A minibinder for Arabidopsis cell wall / vacuolar inhibitor of fructosidase 2

The starting design is a 65-residue minibinder that lays its first and third helices, and its opening loop, against a mostly helical face of cell wall / vacuolar inhibitor of fructosidase 2 from Arabidopsis thaliana.

Target sequence: KSNTTTIIESTCKTTNYYKFCVSALKSDPRSPTADTKGLASIMVGVGMTNATSTANYIAGNLSATVKDTVLKKVLQDCSEKYALAADSLRLTIQDLDDEAYDYASMHVLAAQDYPNVCRNIFRRVKGLAYPVEIRRREASLRRICGVVSGILDRLVE

Starting binder sequence: MSKRFTPEEREAAEQVAAAAKEIRNRDGEVTPDVIAALVRREFGGVVSSEEDLEALERFFQRAFA

This is the structural model for those sequences.
């Protein structure tokens, strides 16, 4: 099956992030031979990389360099949430392999929510600023998960 | 349990997920017992098998707890 621009474009039309979806899928060397399930797997992989990188960034670049014990603990908790997001996306891959698409969708929803949990941890501590780079990474992962959910909607039909 | 949800099962799953997220946002966490109760509340009238309910409980507990 040829994976032309039409297949990628039609898949991405069901997402709220059309241009991002098309660009991300076209940039992956596996997309030309992928069916819709394969395109979902590619996007889940993008999400897994993003979540893992974010967990590592928070732990290594922020938490490890902070002396304030309250902020350090909040950052450690946030890093753990992004690691959990990555694990949920790993389970999404297993669901896709099993063609258990409704279960995949629930794992993606769980992954998408972990950045919100991190943001809310910050909000509960008075006077604690939510770092700009974490906000940027939250938006990035939310977008990736939103694309995956849109692709999964086509698979569950 | 089937790999695919019926429309009724999908609605139940979405309700469990939404409630679990709301409780996590409010309380900082959601416990396995609360998730099990949510699953039984939303799926109890949708699936008739106790085996299926227990499998759904385990799935949602792993995904959201």
């Amino acid at each position: 099956k040829s994976n032309t621009t039409t297949i990628i474009e039609s898949t991405c039309k069901t997402t709220n992030y059309y241009k991002f979806c098309v660009s991300a899928l076209k940039s992956d060397p596996r997309s030309p031979t992928a069916d819709t399930k394969g395109l979902a797997s590619i996007m889940v992989g993008v999400g897994m990389t993003n979540a893992t990188s974010t967990a590592n960034y928070i732990a290594g670049n922020l938490s490890a360099t902070v002396k304030d014990t309250v902020l350090k603990k909040v950052l450690q908790d946030c890093s753990e949430k992004y690691a959990l997001a990555a694990d949920s996306l790993r389970l999404t891959i297993q669901d896709l392999d099993d063609e258990a698409y409704d279960y995949a969708s629930m794992h993606v929803l769980a992954a998408q929510d972990y950045p919100n949990v991190c943001r809310n941890i910050f909000r509960r501590v008075k006077g604690l600023a939510y770092p700009v780079e974490i906000r940027r990474r939250e938006a990035s992962l939310r977008r990736i998960c939103g694309v995956v959910s849109g692709i999964l909607d086509r698979l569950v039909e | 349990m089937s790999k695919r949800f019926t429309p009724e099962e999908r609605e139940a799953a979405e309700q469990v997920a939404a409630a679990a997220k709301e409780i996590r946002n409010r309380d900082g966490e959601v416990t396995p017992d609360v998730i099990a109760a949510l699953v039984r509340r939303e799926f109890g009238g949708v699936v008739s098998s106790e085996e299926d309910l227990e499998a759904l409980e385990r799935f949602f507990q792993r995904a959201f707890a």

The binder's aromatic F59, F60 and F64 cover target Y103, M106, H107 and A110, while its R10 and R24 form salt bridges with target D102 and D113. All structures and changes in binding here come from prediction, not measurement. Each variant is made from, and compared with, the best design so far, called the reference.

What follows from F to V at position 59 and F to L at 60, where both rings meet target M106 and F59 also meets Y103 and H107? The variant scores far below the reference. L60 still reaches M106, but V59 keeps only Y103, suggesting a costly loss of hydrophobic coverage.

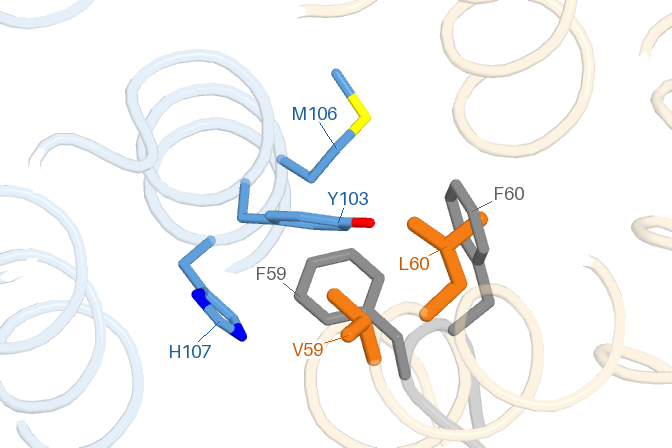
Binder F to V at 59 and F to L at 60 near target Y103, M106 and H107, with old side chains gray, new ones orange and target residues blue. In every panel, a dashed line is a polar contact in that particular model; the text goes by what most predictions agree on, which may be fewer bonds.

How does F to V at position 59 fare alone, against the same target patch? It underperforms heavily in silico. Valine only grazes target H107, so shrinking this one side chain is enough to do the damage, probably because it cannot span the patch.

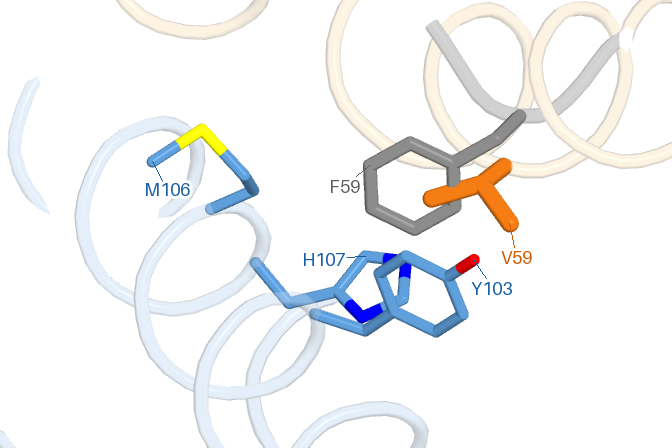
F to V at 59, with target Y103, M106 and H107.

Binder R4 rests on target Y101, and A63 skims H107, A110 and Y114. What about R to Q at position 4 with A to P at 63? The pair is predicted to be deleterious. Q4 leaves Y101, while P63 contacts H107 and hydrogen-bonds through its backbone to Y114. Proline may strain the helix, but neither mutation is isolated.

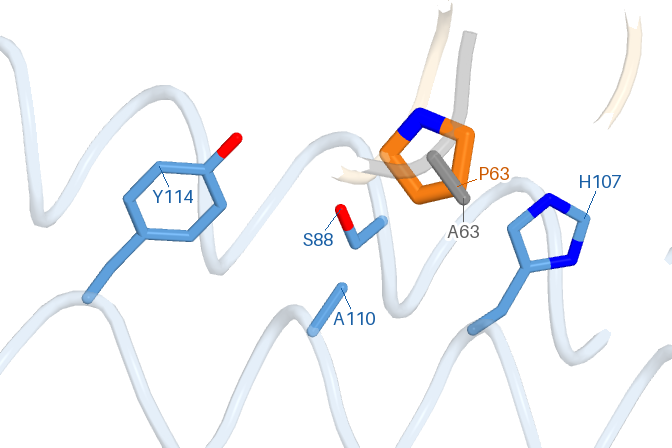
A to P at 63, with target H107, A110 and Y114.

What comes of R to E at position 4, K to I at 21 and R to K at 62, whose old residues touch target Y101, D113 and L91, respectively? The variant outperforms the reference in silico and replaces it. E4 leaves Y101, while I21 and K62 keep their partners. Unlike R62, K62 is not close to target R90, and binder N25, R26 and A65 gain hydrogen bonds. Less charge repulsion may help, though credit cannot be assigned.

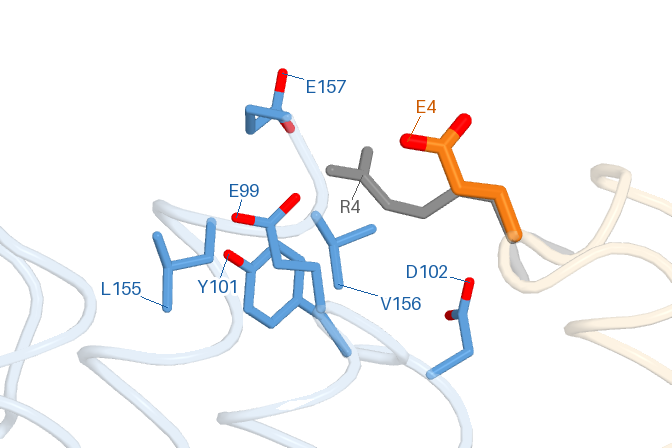
R to E at 4, with target E99, Y101 and D102.

Binder A13 brushes target M106, the R26 backbone bonds to R124, and F59 covers Y103, M106 and H107. How do A to L at position 13, R to D at 26 and F to M at 59 fare? They are computed to be strongly unfavorable. L13 meets target D102 and M106, but D26 disengages and M59 loses H107. Losing the ring at 59 is again a plausible cause.

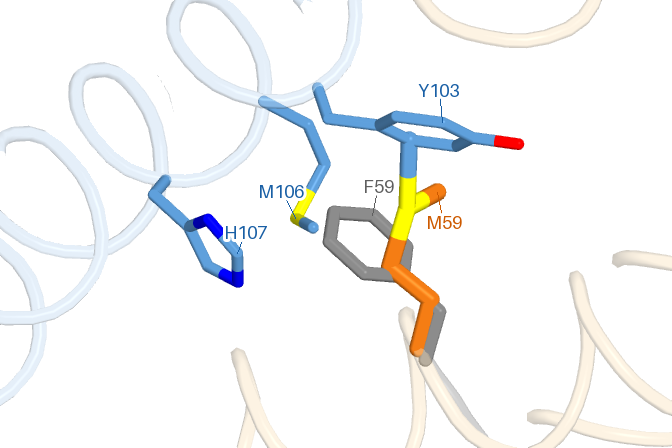
F to M at 59, with target Y103, M106 and H107.

What does K to Y at position 62 do, where lysine lies against target L91? It is predicted to be beneficial, and this variant becomes the reference. Y62 keeps the same partner, and its broad, uncharged ring probably suits a leucine next to the positive R90 better.

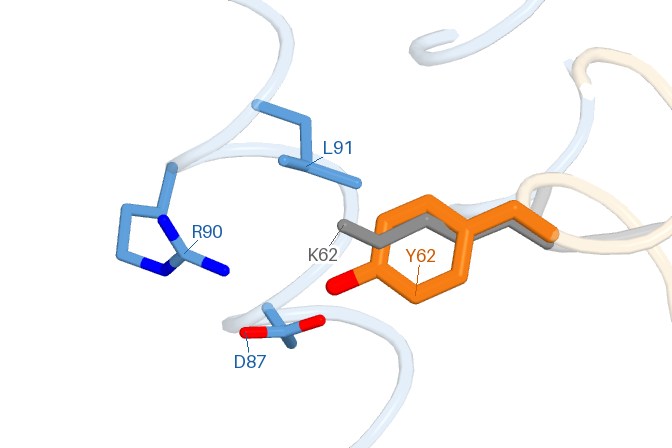
K to Y at 62, with target D87, R90 and L91.

Binder F64 now sits on target M106, L109 and A110. What is the effect of F to Y at position 64? The mutation is predicted to be neutral and is not kept. Y64 hydrogen-bonds to the M106 backbone and retains the other partners; the bond may merely repay the cost of burying a hydroxyl.

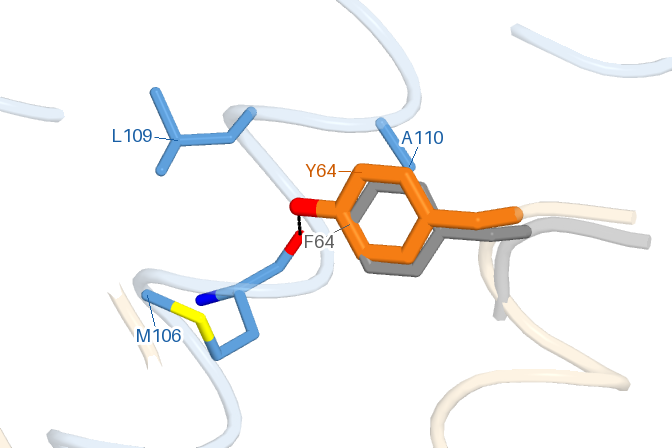
F to Y at 64, with target M106, L109 and A110.

Binder I21 touches target D113, R40 has no lasting partner, and A63 skims the surface around A110. What about I to R at position 21, R to K at 40 and A to F at 63? The variant scores far below the reference. It cannot be placed reliably on the target, so contacts offer no explanation.

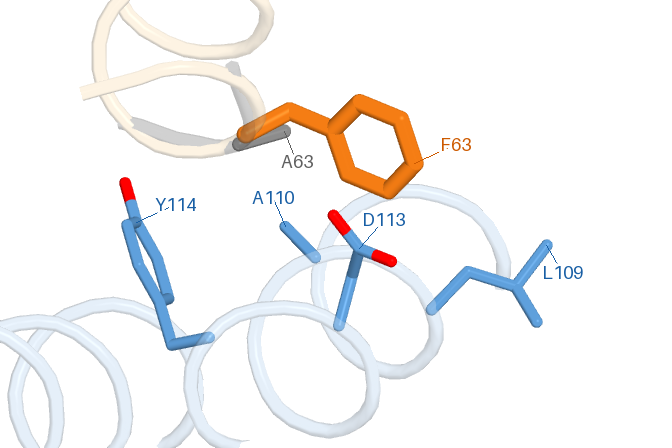
A to F at 63, with the old binder overlaid on the new pose near target A110, D113 and Y114.

How do E to R at position 4 and E to Y at 14 fare, when E4 only grazes target D102 and E14 makes no stable contact? The variant scores above the reference and takes its place. R4 hydrogen-bonds to the backbone of target V156, and Y14 meets L109. Added hydrophobic contact or less negative charge near an acidic surface could account for the gain.

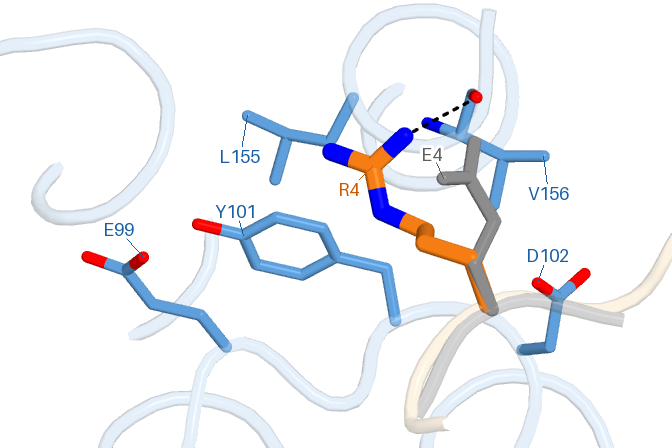
E to R at 4, with target D102, L155 and V156.

What does I to R at position 21, beside target D113, do alone? It scores level with the reference, which stands. R21 touches D113 without forming a salt bridge. This casts suspicion on the mutations at 40 and 63 in the earlier trio, although the reference has since changed.

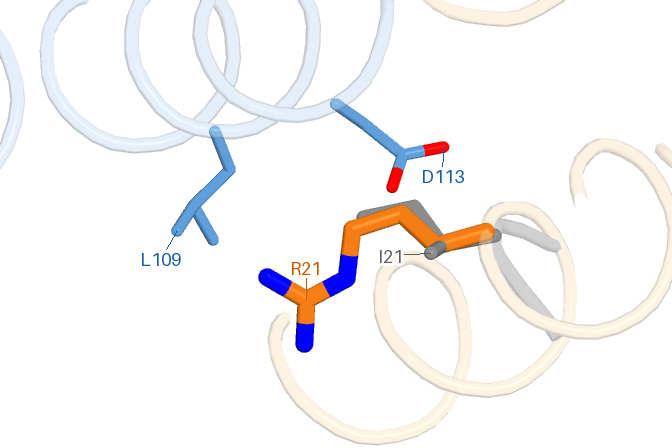
I to R at 21, with target L109 and D113.

What follows from R to W at position 4, I to Y at 21 and Y to F at 62, which currently engage target V156, D113 and L91, respectively? The combination is predicted to be severely deleterious. No trustworthy arrangement of the complex emerges, leaving the cause open.

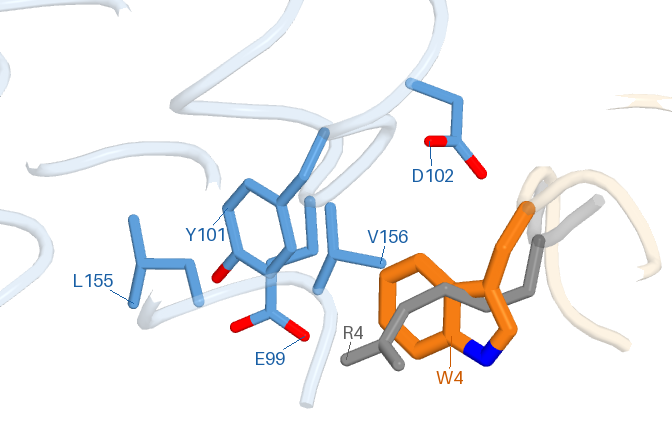
R to W at 4, with target Y101, D102 and V156.

Binder D27 lightly touches target R124, as A63 does H107, A110 and Y114. How do D to G at position 27 and A to E at 63 compare? They underperform in silico. E63 hydrogen-bonds to target S88 and H107, but binder N25 loses its bonds to N120 and R124. Glycine may loosen the end of the first helix.

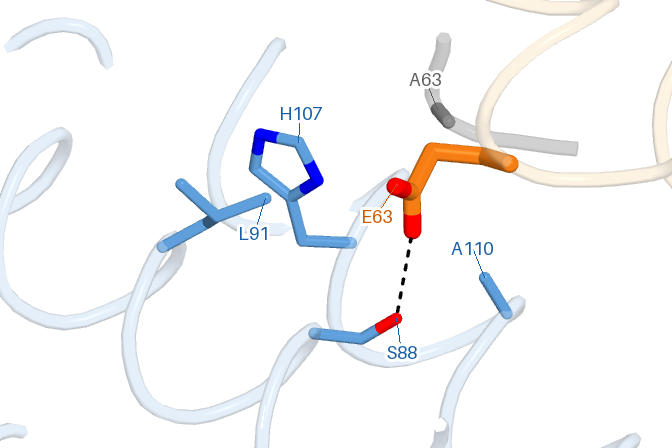
A to E at 63, with target S88, H107 and A110.

Binder N25 hydrogen-bonds to target D113, N120 and R124, while M1 and G28 brush Y103 and R124. What about M to P at position 1, N to D at 25 and G to D at 28? The set is computed to be unfavorable. D25 makes a backbone bond to N120 but brings negative charge close to D113, a likely source of repulsion.

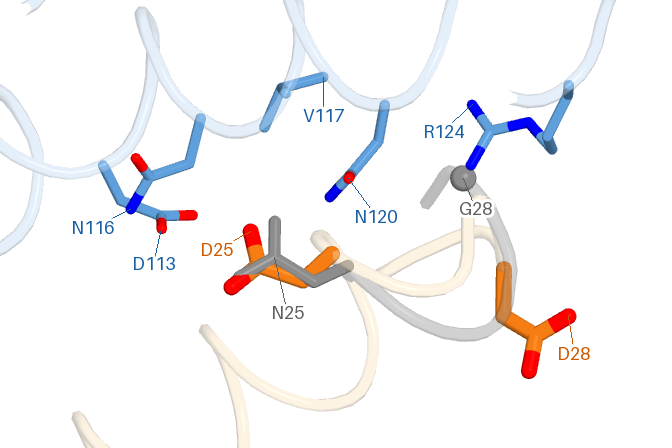
N to D at 25 and G to D at 28, with target D113, N120 and R124.

Binder R24 pairs with target D113 and lies along Y114 and V117, whereas M1 and A63 make only glancing contact. What comes of M to V at position 1, R to V at 24 and A to L at 63? The variant greatly underperforms in silico. L63 gains packing and V24 keeps V117, but the salt bridge disappears, plausibly the main cost.

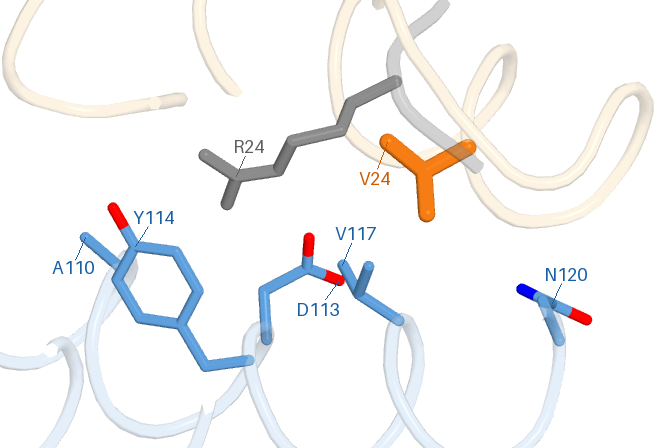
R to V at 24, with target D113, Y114 and V117.

How does D to G at position 27, at the edge of target R124, fare with R to K at 40, which lacks a stable partner? The pair scores below the reference. K40 stays unengaged, and binder N25 again loses its bonds to target N120 and R124. The repetition points toward the glycine.

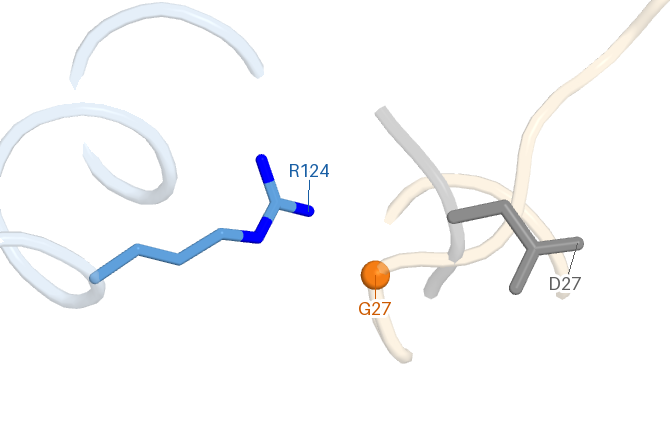
D to G at 27, with target R124.

Binder F5 lies on target D102 and Y103, Y14 on L109, and I21 on D113. What about F to Y at position 5, Y to S at 14 and I to S at 21? They are computed to be highly unfavorable. The binder's placement is uncertain, so lost packing from the small serines is only a guess.

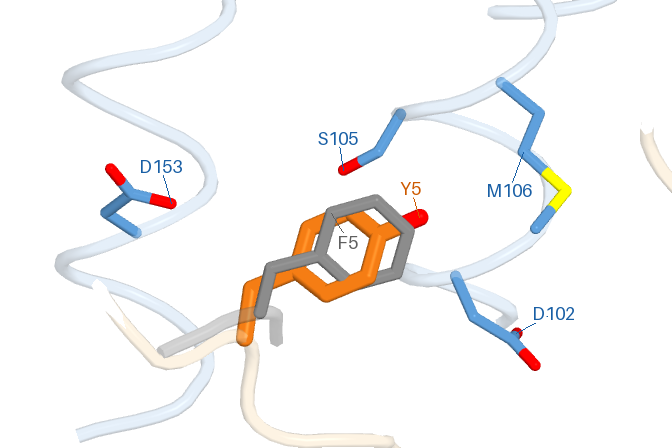
F to Y at 5, with the old binder overlaid on the new pose near target D102, S105 and M106.

What does R to Q at position 4 do alone, where arginine bonds to the backbone of target V156? It is predicted to be neutral, and the reference stays. Q4 bonds to the backbone of target E99 instead, suggesting that this loop can trade polar partners.

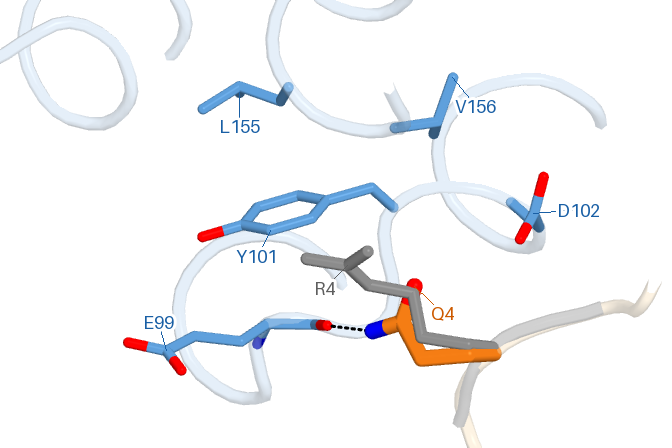
R to Q at 4, with target E99, Y101 and V156.

The best design carries E to Y at position 14, K to I at 21 and R to Y at 62, with the original R4 restored. It scores far above the start, and its interface is modelled with confidence.

Final binder sequence: MSKRFTPEEREAAYQVAAAAIEIRNRDGEVTPDVIAALVRREFGGVVSSEEDLEALERFFQYAFA

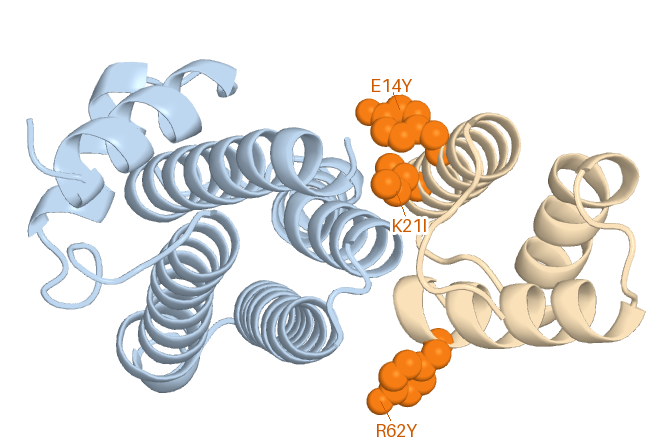
The final complex, with the target pale blue, the binder pale orange and side chains that differ from the start as orange spheres.

The predictions favor aromatic coverage of target Y103, M106, H107, L109 and A110 by binder F59, F60 and F64, with tyrosine tolerated at 64. Single mutations most clearly support F59, and Y62 against target L91; Y14 and I21 are supported only in combination. Around this core, the favored binder keeps F5 and a positive R10 at target D102, and a positive R24 and a neutral, hydrogen-bonding N25 at target D113. Position 4 accepts R or Q, and 21 accepts I or R.

The predictions argue against shrinking F59 and, less directly, against removing the charge at 24, placing an acid at 25 or putting glycine at 27. Every variant replacing A63 also scores lower, though always alongside other mutations, so alanine is the cautious choice there.